The target is an S1 motif domain-containing protein from an Acidobacteriota bacterium.

Target sequence: MEWKKVKFMQDRVGEDFDGLIVSVTKFGLFVELTDLFVEGLVPLGTLTDDRYTYHENTRQIIGQRSRKTYSLGQRVRVIVDRIDPVEKKIQFALLEEEERSTLRAKKKK

Starting binder sequence: MSEEEEKEYRKEAREALERLLEYSYLYIAKIASKAGDKEALKELDEIMRKFMKEMDKAPDSDIRKKNRLFYKSFRKFRKIKKKIRKKAQ

Here is the predicted structure of the unmutated complex.
Amino acid sequence: MEWKKVKFMQDRVGEDFDGLIVSVTKFGLFVELTDLFVEGLVPLGTLTDDRYTYHENTRQIIGQRSRKTYSLGQRVRVIVDRIDPVEKKIQFALLEEEERSTLRAKKKK
Amino acid sequence: MSEEEEKEYRKEAREALERLLEYSYLYIAKIASKAGDKEALKELDEIMRKFMKEMDKAPDSDIRKKNRLFYKSFRKFRKIKKKIRKKAQ
């Protein structure tokens, strides 16, 4: 992670952004912000709506109760949770999609 | 396995929701302070106090309710943020 991107994000803790899942691991979801090209980790333990487990064969994180599934290439919304300036790591937390109302399928139909 | 592990998970989830809304509050309060928007600061404080009271009343076992409380407040914070930025232009 470039030092300039980490410094930029330090001022934005608590702000939310659109992102794309670029990797799914046993540690959680690596997400790249679409407008800023900044990458961060959504740790498995920060998914608050269910208990999630990593499924290596499919490379998915799946909620035990809801069966909600997170996979490579999925679009998500995240909030900047914390920055580790020593390790130059950015941590995000995942925000649920808004229920109802605005499903803008860009390529549908 | 067990009930104790489930209680710890629910506590951690509650703490994460509270932390995230607090971070959003602090970020927007910083913007409001720089803009001199005292009305926005009062609104943020009221929403945050109500959120914390409702989180205390909702049982930790009802994590879906706690998530709904978070998003109710978070959407209000977004509206306040937009108003502050619109006035600052």

All structures and binding changes here are computed predictions, not laboratory measurements.

## Design 1: R19L

In the starting binder, our first running best, R19 on helix 1 forms a salt bridge with target D81, close to target R82. Is the R19L variant predicted to bind more tightly?

No; predicted binding is far weaker, and the complex cannot be placed reliably. Leucine cannot pair with aspartate, so the salt bridge probably matters more than any repulsion from R82.

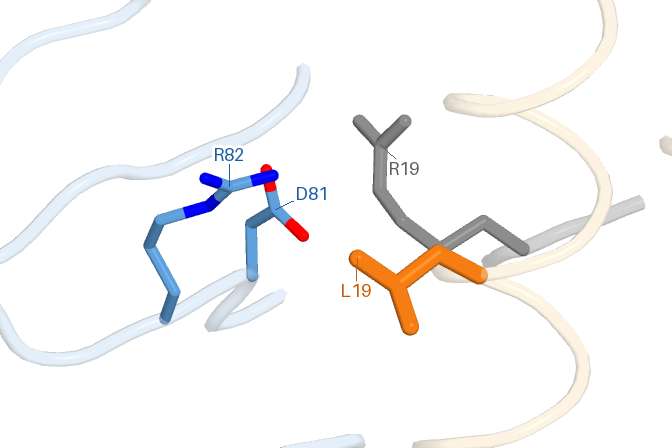
R19L beside target D81 and R82, with the old side chain gray, the new one orange and target residues blue. Here and below, any dashes link polar atoms that lie close in one sampled model; a bond that most other predictions lack is treated as absent in the text.

## Design 2: Y9I, L17M, R64E

Binder Y9 hydrogen-bonds to the backbone of target L47 and D50 and lies against D50 and R51. Binder L17 touches target T48, and R64 on helix 3 sits near the like-charged target R65. Do Y9I, L17M and R64E strengthen predicted binding?

No, it gets much weaker, leaving no trustworthy arrangement to inspect. Isoleucine cannot make tyrosine's side-chain hydrogen bonds, but any of the edits could be responsible.

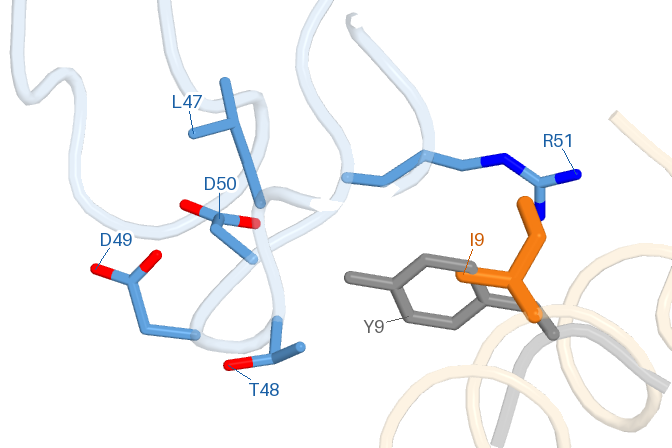
Y9I overlaid on the earlier pose, with target residues L47 through R51.

## Design 3: L20R

Binder L20, on helix 1, rests against target strand residues I79, D81 and A93. Is L20R predicted to be affinity-enhancing, affinity-reducing or neutral?

Strongly affinity-reducing in the model, which settles on no clear binding mode. Although D81 offers a negative charge, I79 and A93 are nonpolar, and burying a bulky, charged group against them is probably costly.

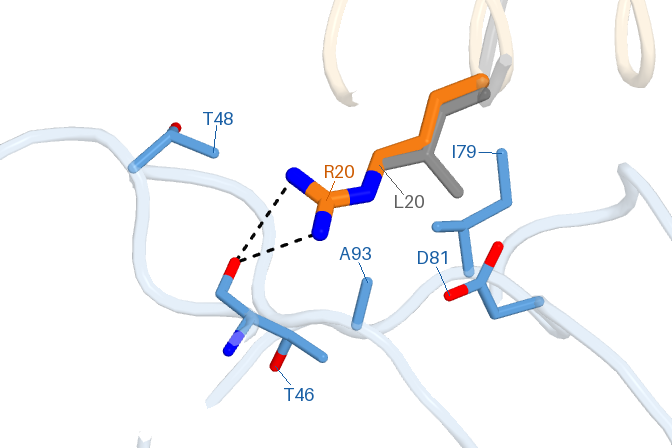
L20R with target T46, T48, I79, D81 and A93.

## Design 4: Y27F, Y71R

Binder Y27, on helix 1, touches and hydrogen-bonds to target E15. Binder Y71, on helix 3, leans on target L95 and E96 and hydrogen-bonds to the E96 backbone. With Y27F and Y71R, does predicted binding drop?

Yes, it drops. F27 contacts target G14 and E15 but lacks the hydroxyl for a hydrogen bond, while R71 only grazes E96. Either loss could explain the result.

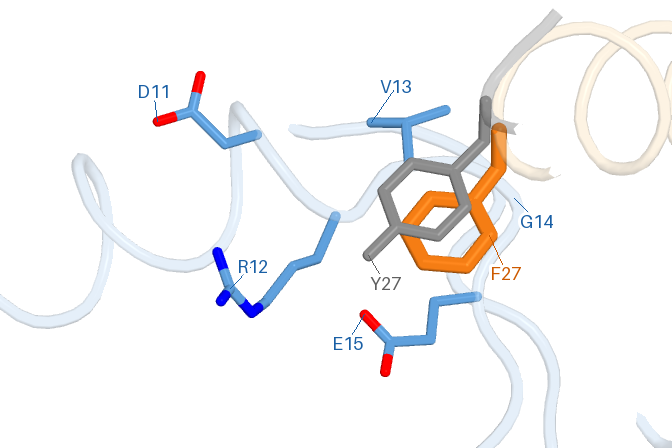
Y27F with target residues D11 through E15.

## Design 5: S24T, F70D

Binder S24, on helix 1, just brushes target G14 and I79, while F70, on helix 3, sits against target L95. Is the variant with S24T and F70D expected to bind more tightly than the running best?

No; expected binding is far weaker, and the docking is uncertain. A charged aspartate is a poor partner for leucine, which makes F70D a plausible cause, though S24T cannot be excluded.

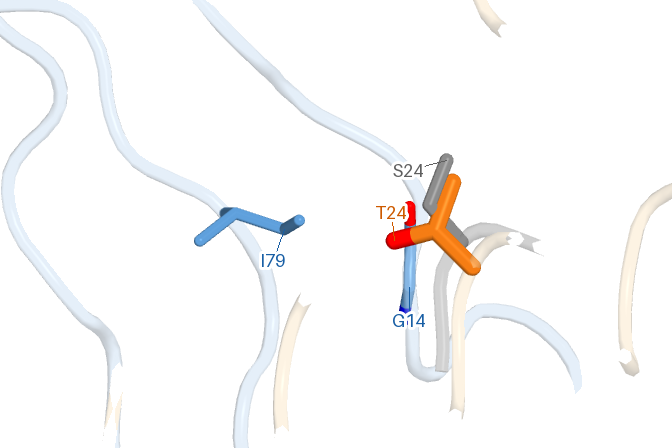
S24T overlaid on the earlier pose, with target G14 and I79.

## Design 6: Y27F, N67H, F70Y

Binder Y27 hydrogen-bonds to target E15, and F70 meets target L95. Binder N67, on helix 3, hydrogen-bonds to the side chain and backbone of target T48 and touches D49. Do Y27F, N67H and F70Y strengthen modelled binding?

No, it weakens sharply, and no dependable complex emerges. The edits remove a hydroxyl, replace an amide with a larger ring and add a hydroxyl near a nonpolar contact. Their effects cannot be separated.

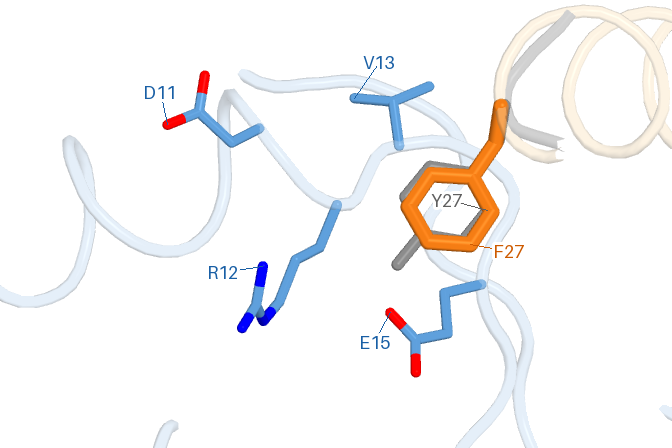
Y27F overlaid on the earlier pose, with target D11, R12, V13 and E15.

## Design 7: Y9N, R19E, Y71R

Binder Y9 contacts the target loop around D50, R19 pairs with target D81, and Y71 covers target L95 and E96. Are Y9N, R19E and Y71R together predicted to enhance affinity, reduce it or leave it alone?

They greatly reduce predicted affinity, and the binder's position is unresolved. Glutamate at 19 would repel D81, consistent with the lesson of R19L, but the loss of the tyrosines may also contribute.

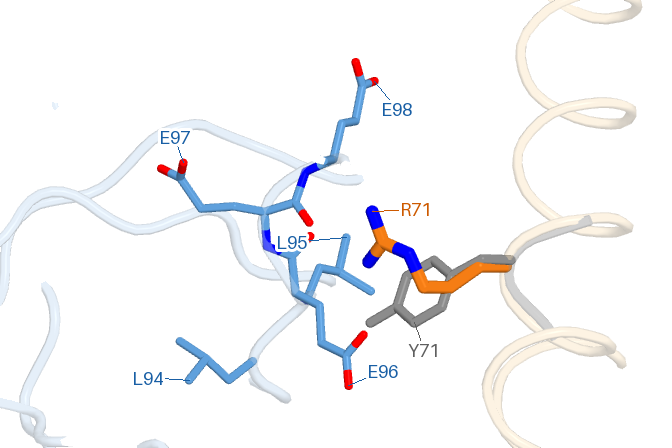
Y71R overlaid on the earlier pose, with target residues L94 through E98.

## Design 8: F70M

The ring of binder F70 makes a nonpolar contact with target L95. With F70M, does predicted binding drop?

Yes, it drops steeply, with no convincing fit between the proteins. Methionine is also hydrophobic, so that property alone seems insufficient. The flat, rigid ring may suit L95 better or help hold the binder's helices in place.

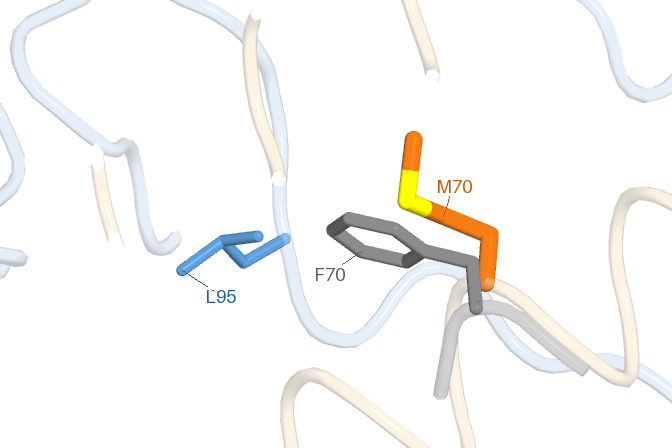
F70M beside target L95.

## Design 9: A16K, K30R

On helix 1, binder A16 lightly touches target T48, and K30 lightly touches target D11. Is the variant with A16K and K30R predicted to bind more tightly?

No, predicted binding is essentially unchanged, and the starting binder remains the running best. K16 hydrogen-bonds to target T48 and the T46 backbone, and R30 to the D11 backbone. However, binder Y9 loses contact with target R51, binder L17 leaves T48, and binder N67 loses its bond to the T48 backbone. Gains and losses may cancel.

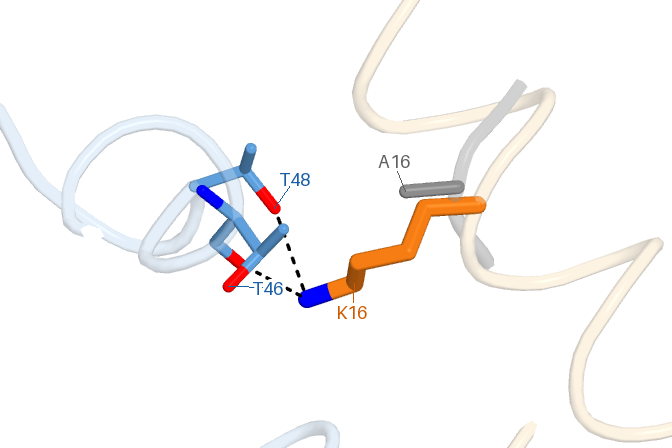
A16K with target T46 and T48.

## Design 10: Y23L

Binder Y23, on helix 1, lies against target V13 and D81. Does Y23L strengthen predicted binding?

Yes, it does, and the variant becomes the running best. L23 keeps only the D81 contact. Elsewhere, binder E6 loses its salt bridge to target R51, L20 its contact with target D81, and N67 a hydrogen bond to target T48. These contacts do not explain the gain; perhaps the smaller side chain lets the helix settle more comfortably.

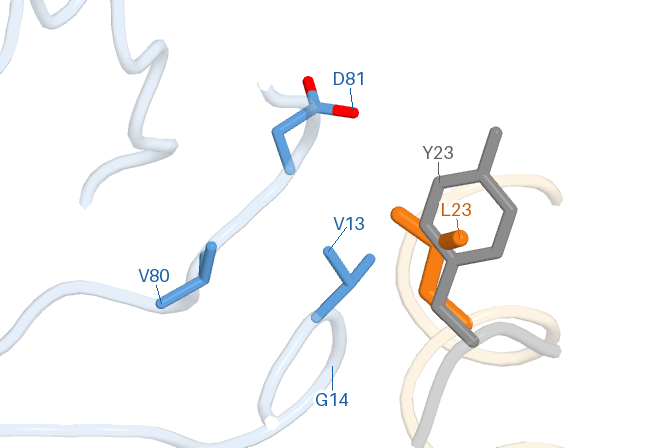
Y23L with target V13, G14, V80 and D81.

## Design 11: Y71M

In the running best, binder Y71 contacts target L95 and E96 and hydrogen-bonds to the E96 backbone. Is Y71M predicted to be affinity-enhancing, affinity-reducing or neutral?

Neutral in the model, so it is not carried forward. M71 lies along target E96 and E97, and binder N67 regains a hydrogen bond to target T48. Tyrosine's backbone bond appears dispensable, at least when other contacts make up for it.

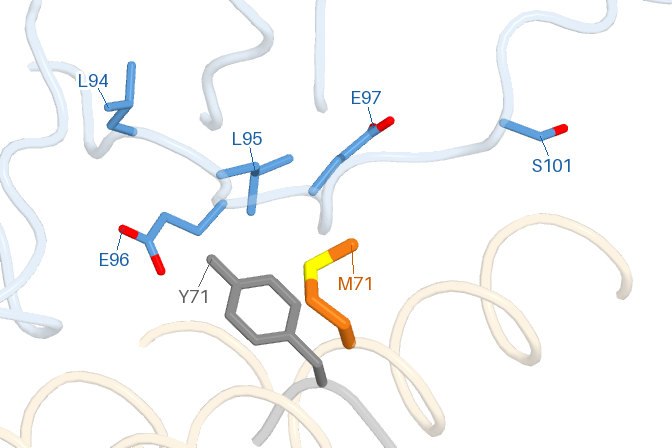
Y71M with target L94 through E97 and S101.

## Design 12: Y27W

Binder Y27 now rests on target R12, G14 and E15 and hydrogen-bonds to E15. With Y27W, does computed binding drop?

Yes, it drops. W27 covers the same residues without the hydrogen bond, and binder R85 loses its salt bridge to E15. Tyrosine's hydroxyl seems well placed for this glutamate, which also fits the earlier variants containing Y27F.

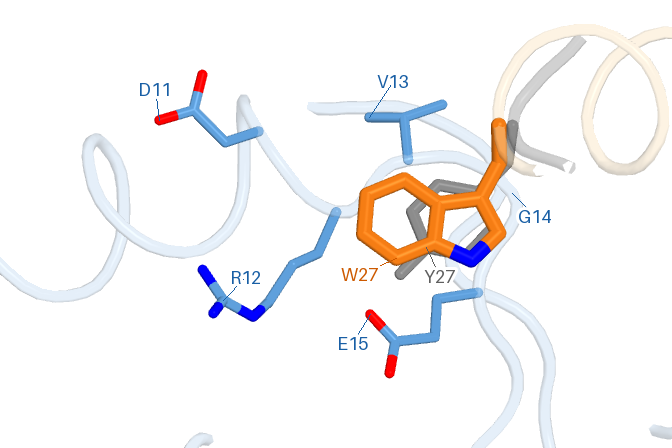
Y27W with target residues D11 through E15.

## Design 13: Y9D, Y27G, I63H

Binder Y9 touches target D50 and R51 and bonds to the D50 backbone, Y27 bonds to target E15, and I63 on helix 3 grazes target T48. Is the variant with Y9D, Y27G and I63H predicted to bind more tightly?

No; predicted binding is weaker, and the binder shifts. D9 forms salt bridges with target R51 and R65, and H63 hydrogen-bonds to target E96, but G27 scarcely reaches target V13. Binder R75 gains a salt bridge to target E98, while R19 loses its own to target D81. The new charge pairs apparently cannot replace the original anchors.

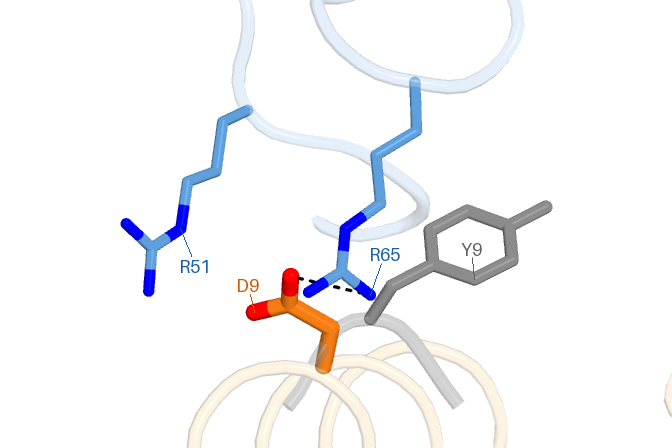
Y9D with target R51 and R65, the old binder overlaid on the new pose.

## Design 14: Y9R, A13H, L20M

Along helix 1, binder Y9 contacts target D50 and R51, A13 touches target T48, and L20 now rests on target A93. Do Y9R, A13H and L20M strengthen predicted binding?

Yes, they strengthen it, and all three enter the running best. R9 lies against D50, H13 hydrogen-bonds to T48 and reaches target D49, and M20 spans target I79 and A93. Binder Y71 leaves target L95, and R78 loses a salt bridge to target D16. Polar groups by the acidic loop and wider nonpolar coverage may outweigh those losses, though no edit can be credited alone.

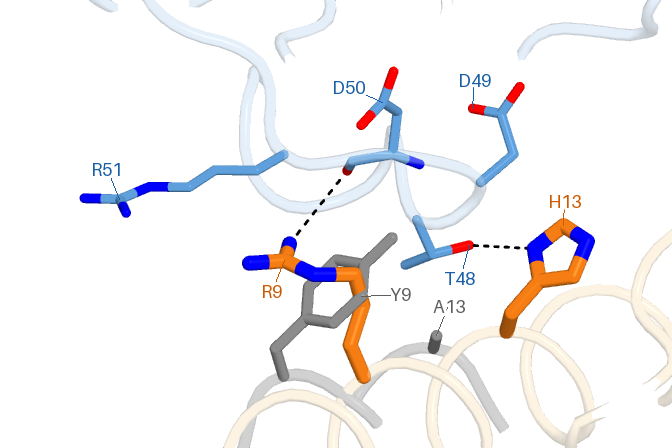
Y9R and A13H with target residues T48 through R51.

## Design 15: R10A, M20Q

Binder R10, on helix 1, makes no lasting target contact, while M20 covers target I79 and A93. Are R10A and M20Q together expected to be affinity-enhancing, affinity-reducing or neutral?

Affinity-reducing, by prediction. A10 also stays clear of the target, and Q20 keeps A93 but loses I79. A polar amide probably suits this patch poorly, echoing L20R, although R10A could act indirectly.

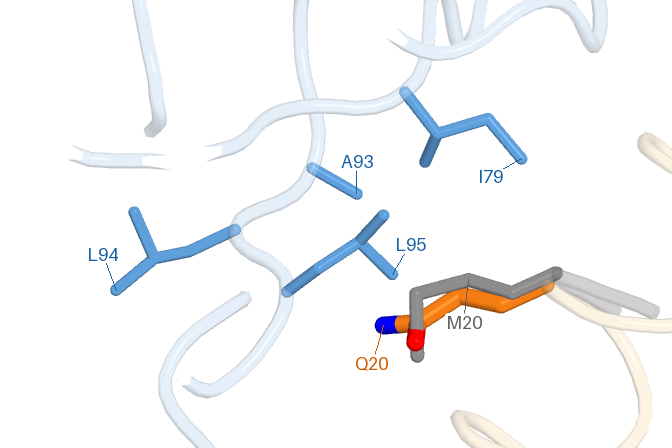
M20Q with target I79, A93, L94 and L95.

## Design 16: R10M, E12Q, R19A

On helix 1, binder R10 has no steady target partner, E12 skims target T48, and R19 pairs with target D81. With R10M, E12Q and R19A, does predicted binding drop?

Yes, it falls heavily, and no credible complex is found. Losing the D81 salt bridge is the likeliest cause, since every replacement of R19 has accompanied a large predicted loss, but the other edits may add to it.

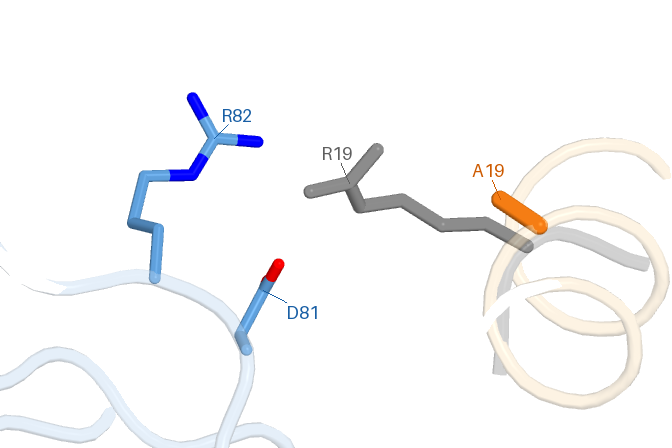
R19A overlaid on the earlier pose, with target D81 and R82.

## Design 17: A16K, I63M

Binder A16 makes only slight contact with target T48, and I63 now has no consistent target partner. Is the variant with A16K and I63M predicted to bind more tightly than the running best?

Yes, it binds more tightly in the model, and both edits are kept. K16 touches target T46 and hydrogen-bonds to its backbone, and M63 reaches target D49. Binder R9 gains a bond to the D49 backbone, and M20 extends to target L95. Longer side chains seem to fill out the interface. A16K made no net difference alongside K30R, so the gain may depend on I63M or on the edits adopted since.

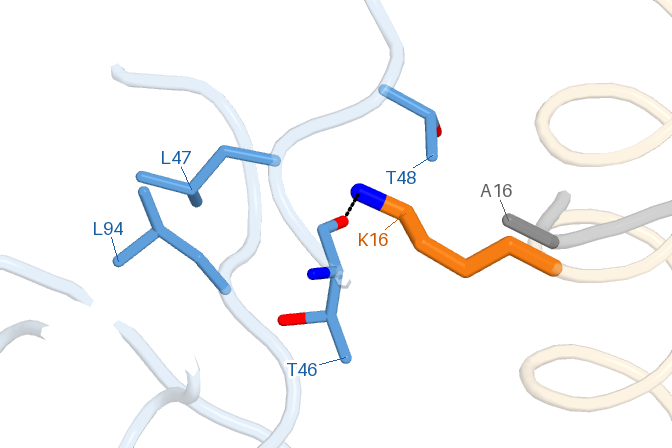
A16K with target T46, L47, T48 and L94.

## What this target wants

Design 17 is the best overall. It carries Y9R, A13H, A16K, L20M, Y23L and I63M, and its confidently modelled complex is predicted to bind far better than the start.

Final binder sequence: MSEEEEKERRKEHREKLERMLELSYLYIAKIASKAGDKEALKELDEIMRKFMKEMDKAPDSDMRKKNRLFYKSFRKFRKIKKKIRKKAQ

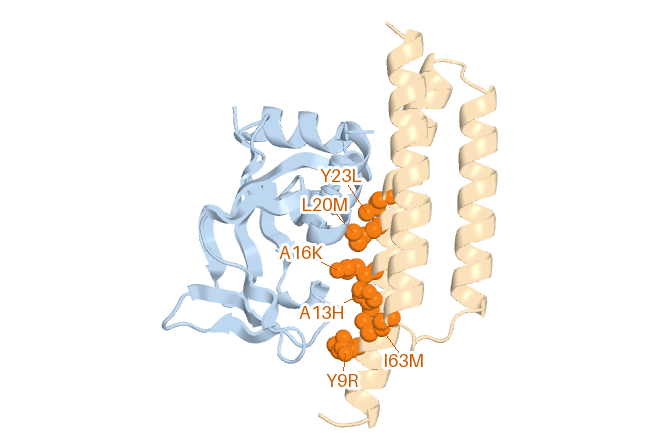
The whole final complex, with the target pale blue, the binder pale orange and side chains that differ from the start as orange spheres.

The predictions favor a nonpolar center, with binder M20, F70 and F74 against the patch formed by target I79, A93 and L95. Position 20 suits methionine or leucine, and position 70 suits phenylalanine. At 23, leucine does better than tyrosine, while 71 accepts tyrosine or methionine.

Around that center, they favor arginine at binder position 19 for target D81 and tyrosine at 27 for target E15. Binder K81 and R85 also pair with target D16 and E15, though neither was edited. Along target T46 to D50, the favored set is hydrogen-bonding R9, H13 and K16 with flexible M63, supported only in combination.

The predictions argue against removing the positive charge at binder position 19, putting charged or polar groups at 20, and replacing Y27 or F70, even with similar side chains. New salt bridges do not appear worth the loss of these anchors.